The target is the structural protein MipA from Moraxellaceae, possibly just one domain of it.

Target sequence: MVGTSYMRITPYGGFKAQVETDALGRSDGTSAKVAHLSRFKAMDDKITIYPELGLQWYNDKYNNYYFGVSEQESRRTGIKAYNADSSITPYVNVSASYAISPRWSAFISQHLEYLSDEQKDSPLVDNRVDSKTKIGFNYQF

Starting antibody Fv, with heavy (H:) and light (L:) chains each numbered sequentially: VH: QVQLVESGGGVVQPGGSLRLSCAASGFTFSSADMHWVRQVPGKGLEWVAIIDQNSQFIYYADSVQGRFTISRDNSKKTLFLRMNSLRAEDTAVYYCAKELGFGFILDYWGQGTLVTVSS VL: DIQMTQSPSTLSASVGDRVTITCRASQGISNSLAWYQQKPGKAPKLLIYKASTLQSGVPSRFSGSGSGTEFTLTITSLQPEDFATYYCQQYFESPTFGQGTKVEIK

A model of the two together, with the target as the first chain:
Amino acid sequence: MVGTSYMRITPYGGFKAQVETDALGRSDGTSAKVAHLSRFKAMDDKITIYPELGLQWYNDKYNNYYFGVSEQESRRTGIKAYNADSSITPYVNVSASYAISPRWSAFISQHLEYLSDEQKDSPLVDNRVDSKTKIGFNYQF
Amino acid sequence: QVQLVESGGGVVQPGGSLRLSCAASGFTFSSADMHWVRQVPGKGLEWVAIIDQNSQFIYYADSVQGRFTISRDNSKKTLFLRMNSLRAEDTAVYYCAKELGFGFILDYWGQGTLVTVSS
Amino acid sequence: DIQMTQSPSTLSASVGDRVTITCRASQGISNSLAWYQQKPGKAPKLLIYKASTLQSGVPSRFSGSGSGTEFTLTITSLQPEDFATYYCQQYFESPTFGQGTKVEIK
Repeated sequence: MVGTSYMRITPYGGFKAQVETDALGRSDGTSAKVAHLSRFKAMDDKITIYPELGLQWYNDKYNNYYFGVSEQESRRTGIKAYNADSSITPYVNVSASYAISPRWSAFISQHLEYLSDEQKDSPLVDNRVDSKTKIGFNYQF
Repeated sequence: QVQLVESGGGVVQPGGSLRLSCAASGFTFSSADMHWVRQVPGKGLEWVAIIDQNSQFIYYADSVQGRFTISRDNSKKTLFLRMNSLRAEDTAVYYCAKELGFGFILDYWGQGTLVTVSS
Repeated sequence: DIQMTQSPSTLSASVGDRVTITCRASQGISNSLAWYQQKPGKAPKLLIYKASTLQSGVPSRFSGSGSGTEFTLTITSLQPEDFATYYCQQYFESPTFGQGTKVEIK
């Protein structure tokens, strides 16, 4: 994915707009988002929390790559053919970092996205909420 | 006593690159959000960039977006600014600054390092 | 961008004088304003933030007031160490600074 982004800082947090497109030709899809970003510190700065709330737009090529079923795929698999239009989905992401030591930190991230009708109506989708969790560790050399 | 000491300034031709460093002492560097601010000699101040303690919250003034990269090494208590595609208008004294902990309020500044971009 | 305009650009004063410096924002910034002092060859030093809150270690002769678009820095009894250039800074959005006010000995 290739894209560009802009962010502005306000007393109420950061506001970001981003556009991305598939430069490698796999989906040829384009997505865009507008988001509010902030950070909060707790426990004497050992914990930092990064909430993000936004709207994600996906064009029809993106949605058809991930949620569509072509007539060929339908005949091969038995799954009903489906053609998706563009969509807008709200999402929230919350990341947190915990300082274990001067060189080590742990992180967790939870991403929730409320799928649009265009995405939910795909025969490939059985949940309206897309949920992703990431956990890991960072070492600073 | 809080100290911030910048280095890496010099004379460079337009289109050139430089990497500035800022050595920090007298405070817990790994808990501080850090900034770069520049000042054209005899003129006003311009905010350049911020990086938070975890390098998860980074952004730049429009004038340098895409050309400058802020980074930090918490184990070495050092802040960096890599400057690429330098232009004459980037000529300034560059200050490293520590954020007070809310807003973009800068409570401690280094003495600055001069960058001159001239053909 | 929010532009910050200071006045006067240069001010001549004597020790003991009351000095007032004005800063105007091109749009409302609530109380998101800081004042800095800079002496020649030195880095800026934070004096005031949130328009009127004194930074720790700053003498009480310094005070700030204002909100919205109009702000003032006041020094009630100018001391020899106060001859310097003063800058305002908004942090309502991407930070911008005023052009500075040089306070000189009369």

All structures and changes in binding described here are predicted, not measured.

If the antibody carried L:E93→D, would its predicted binding get stronger? No, it stays about the same, and the change is dropped. This shortens a CDR-L3 side chain while keeping its negative charge. Neither version settles into a reliable pose, so there are no contacts to compare.

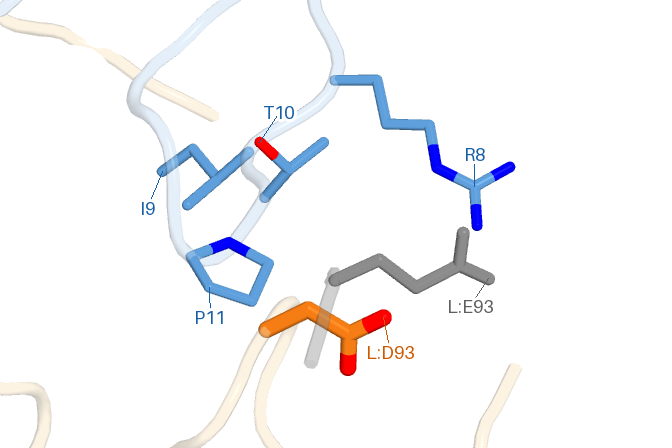
L:E93→D near target R8, I9 and P11, with the old side chain gray, the new one orange and target residues blue. Throughout, dashed lines are the polar contacts of just the one model drawn; the discussion ignores those that don't recur across predictions.

Does H:D33→V + H:D52→Q lose or gain predicted affinity relative to the parent sequence? It loses affinity. The pair removes a negative charge from each of CDR-H1 and CDR-H2. Those charges may matter, but the placement is still too uncertain to show why.

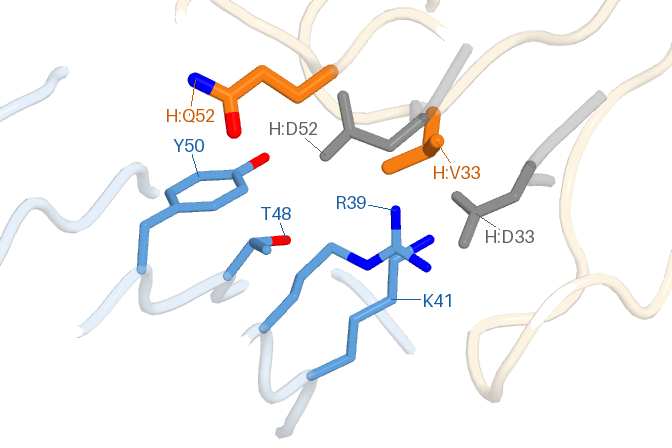
H:D33→V + H:D52→Q near target R39, K41 and Y50.

Would H:D52→E be expected to bind better or worse than the parent sequence? Worse. Glutamate keeps the charge but reaches one carbon farther, so length may matter here. No dependable pose is available to check that idea.

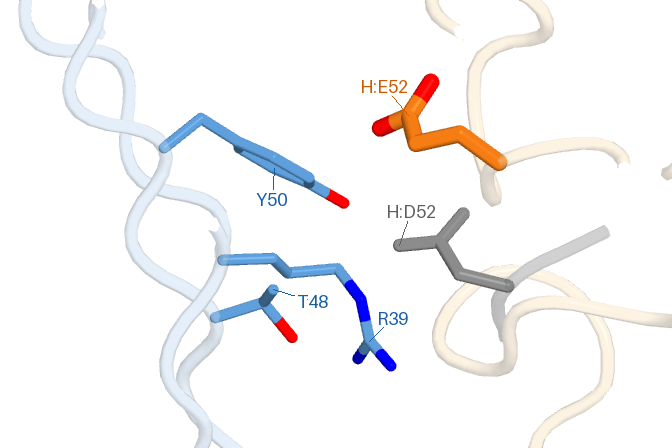
H:D52→E near target R39, T48 and Y50.

Is predicted binding lost with H:F104→L? No, it improves greatly, and this becomes the parent sequence. The antibody now takes a well-defined position, with this CDR-H3 leucine against I9 on a target strand. A smaller, branched hydrophobic group probably fits beside that isoleucine more easily than a rigid ring.

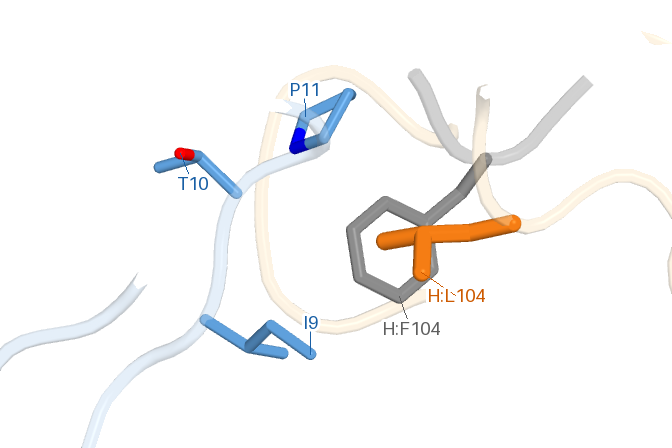
H:F104→L near target I9, T10 and P11.

Is modelled binding impaired by H:I50→V + H:N54→K + H:F57→L + L:S94→G? Yes, severely, and the pose becomes uncertain again. In the parent's CDR-H2, H:I50 touches target I9, H:N54 hydrogen-bonds to target Y50, and H:F57 lies against target I9, G13, L37 and R39. In CDR-L3, L:S94 hydrogen-bonds to the backbone of target I9. With all four altered, this variant cannot assign the blame.

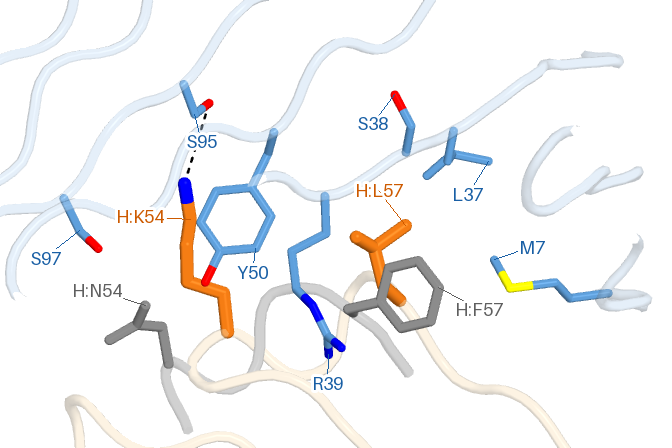
H:F57→L and H:N54→K near target L37, R39 and Y50.

Could H:Q56→R + L:S94→A cost the antibody some of its predicted grip? Yes, the grip loosens. The CDR-H2 arginine rests on target Y50, as the glutamine did. L:S94, however, held target I9 through both its backbone and its hydroxyl, whereas alanine only grazes it. Those missing hydrogen bonds are the likelier cause, though the arginine may contribute.

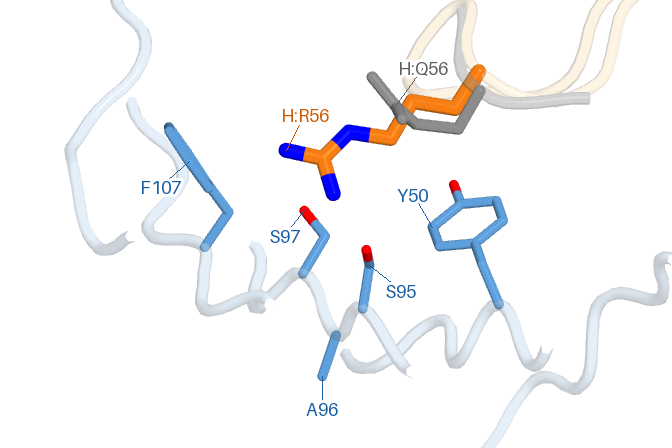
H:Q56→R near target Y50, S95 and S97.

Would L:S94→G on its own strengthen predicted binding? No, it weakens sharply, leaving no reliable pose. Glycine has no side chain to bond with the backbone of target I9, and its flexibility may also unsettle the backbone pairing. This change alone could account for the earlier four-change loss.

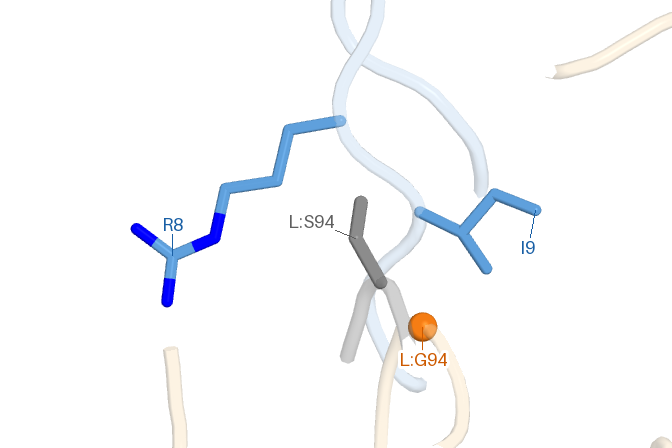
L:S94→G near target R8 and I9.

Does H:Y59→E lose or gain computed affinity? It loses affinity. The CDR-H2 tyrosine spans target M7, R8, I9, G14 and K16. Glutamate adds a salt bridge to R8 and a hydrogen bond to the I9 backbone, but gives up G14 and K16. The antibody also shifts, gaining a salt bridge from H:D52 to target R39 while losing one from H:D33 to target K41. The new polar bonds apparently cannot replace the ring's broad coverage.

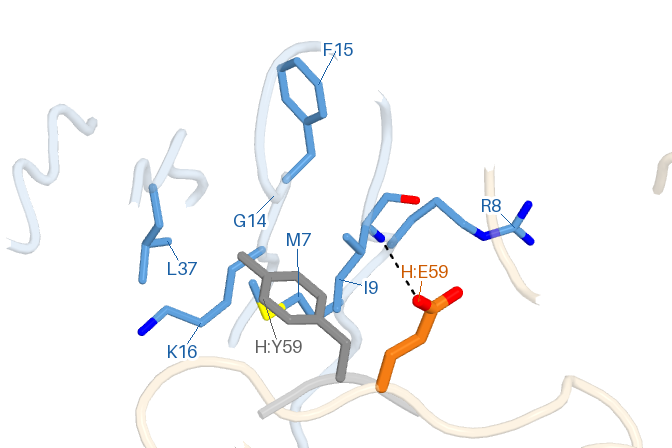
H:Y59→E near target M7, R8, I9, G14 and K16.

Should we expect L:S94→L to bind better or worse than the parent sequence? Far worse, with no clear placement on the target. Leucine supplies bulk but cannot make serine's side-chain hydrogen bond to target I9. Glycine, alanine and leucine all lack that ability, which suggests the position needs a polar group.

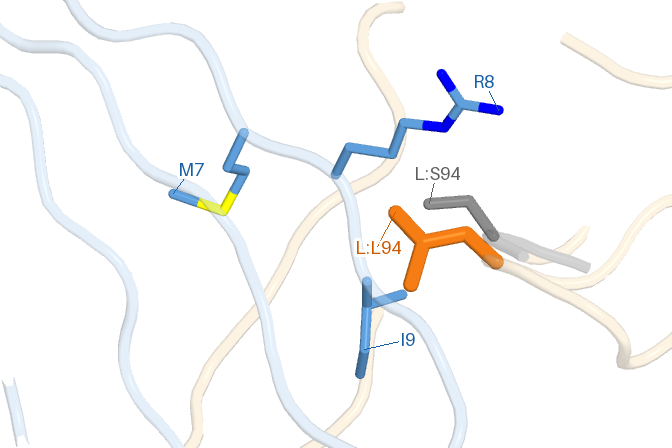
L:S94→L, overlaid on the parent's pose, near target M7, R8 and I9.

Is modelled binding lost with H:N54→R + H:F57→L? No, it is roughly preserved, and the parent sequence stays. Arginine leans on target Y50 where asparagine formed a hydrogen bond. Leucine keeps target L37 and R39, and exchanges I9 and G13 for Y50. As the pose shifts, H:D52 loses its hydrogen bond to Y50, but H:Q53 gains one and H:E99 forms a salt bridge with R39. The gains and losses seem to cancel.

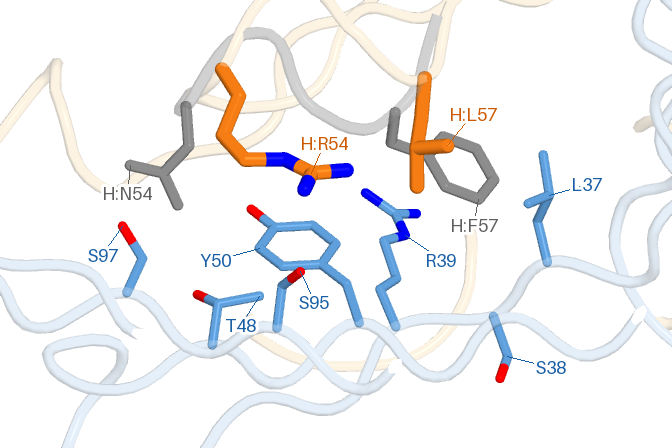
H:N54→R + H:F57→L near target L37, R39 and Y50.

Is predicted binding impaired by H:Q56→F? Not at all; it is enhanced, and the change is carried forward. Both side chains touch target Y50, but a phenyl ring plausibly offers that tyrosine a broader, less polar surface than glutamine does. Elsewhere, H:F57 picks up target G14 and L:F92 reaches target P11, while H:I50 slips off target I9.

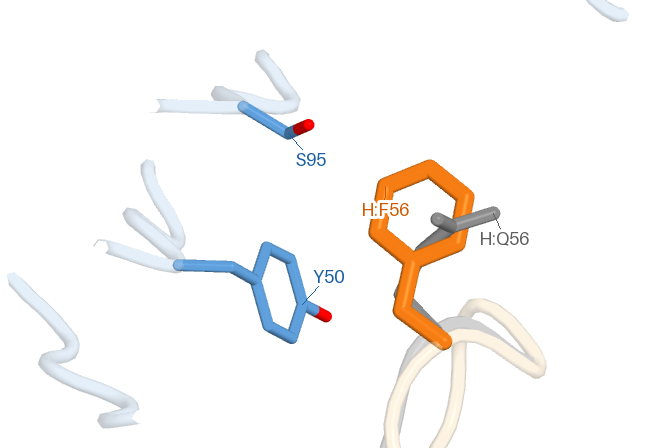
H:Q56→F near target Y50 and S95.

Could H:F56→Y + H:G103→P + L:E93→D + L:S94→N loosen the predicted grip? No, it tightens, and all four join the parent sequence. Tyrosine keeps target Y50, adds contact with target L37 and hydrogen-bonds to target S95. Proline meets target P11, where glycine had no lasting contact, and may stiffen CDR-H3.

On the light chain, aspartate retains glutamate's salt bridge to target R8. Asparagine preserves both hydrogen bonds to target I9 and also rests against R8, consistent with a polar requirement at L:94. No single change can claim the gain.

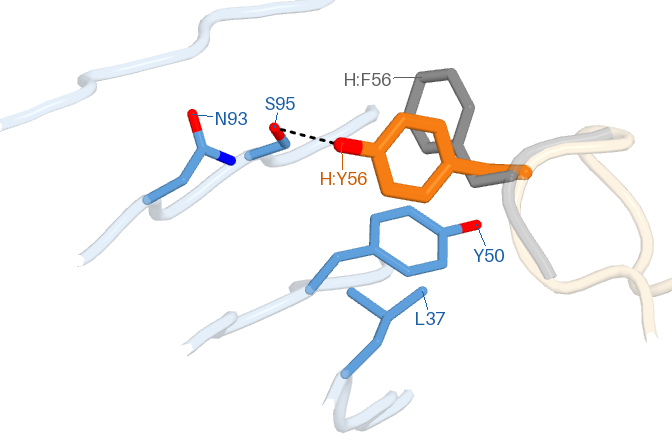
H:F56→Y near target L37, Y50 and S95.

With H:Y56→H + H:L104→S + L:F92→W + L:D93→T, would predicted binding get stronger? No, it falls steeply and the pose is no longer trustworthy. Histidine replaces the ring that covered target L37, Y50 and S95, and serine removes the hydrophobic group on target I9, T10 and P11. Tryptophan enlarges a residue that only brushed those last three, while threonine lacks the charge that paired with target R8. Any of these could contribute.

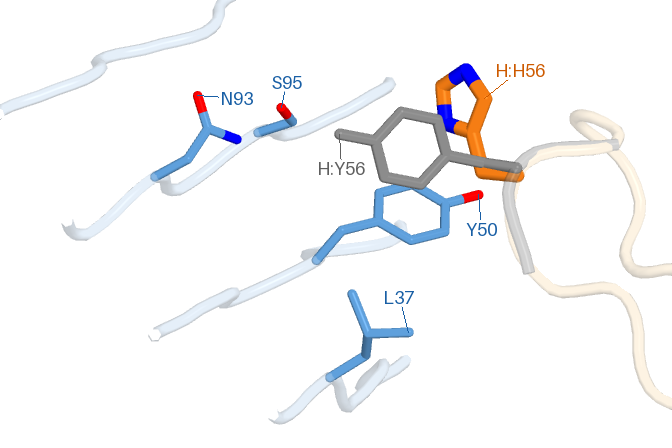
H:Y56→H near target L37, Y50 and S95.

Does L:S32→H + L:P95→L lose or gain predicted affinity? It gains affinity, and both changes are kept. In CDR-L1, histidine reaches target P11, which serine never steadily touched. In CDR-L3, leucine takes over proline's contact with target I9. Fuller coverage of this nonpolar patch is a reasonable explanation, though neither change is tested alone.

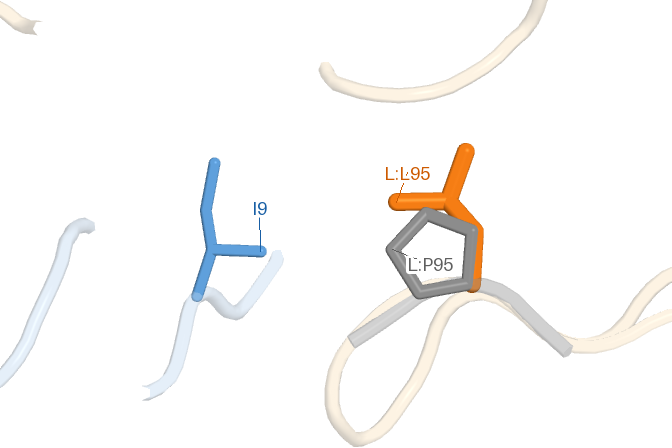
L:P95→L beside target I9.

That variant is the best overall, with a confidently modelled interface and far better predicted binding than the start. It carries H:Q56→Y + H:G103→P + H:F104→L + L:S32→H + L:E93→D + L:S94→N + L:P95→L.

Final sequence: VH: QVQLVESGGGVVQPGGSLRLSCAASGFTFSSADMHWVRQVPGKGLEWVAIIDQNSYFIYYADSVQGRFTISRDNSKKTLFLRMNSLRAEDTAVYYCAKELGFPLILDYWGQGTLVTVSS VL: DIQMTQSPSTLSASVGDRVTITCRASQGISNHLAWYQQKPGKAPKLLIYKASTLQSGVPSRFSGSGSGTEFTLTITSLQPEDFATYYCQQYFDNLTFGQGTKVEIK

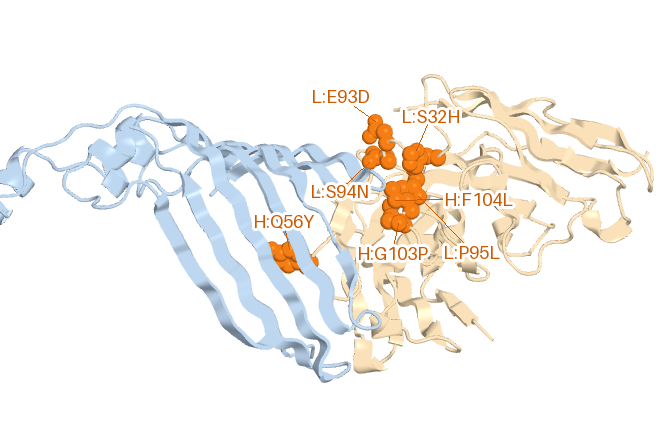
The final complex, with the target pale blue, the antibody pale orange and side chains that differ from the start as orange spheres.

So what does MipA want from a binder? The predictions favor a close fit along target R8 to P11. Hydrophobic H:L104, H:W47, H:F57 and L:L95 surround I9, while H:P103 and L:H32 cover P11. L:94 does best with a small polar residue, serine or asparagine, that can bond to the I9 backbone.

They also favor aromatic rings at H:56, against target Y50, and at H:59, along target M7, I9, G14 and K16. Acidic residues meet the target's positive charges in the final model: H:D33 pairs with R39 and K41, H:E99 with R39, and H:D62, L:D1 and L:D93 with R8. H:D52 and H:N54 hydrogen-bond to Y50.

The predictions argue against glycine or leucine at L:94, and probably alanine too, as well as phenylalanine at H:104 and glutamate at H:52. They also discourage trading the ring at H:59 for glutamate, even though it buys a salt bridge.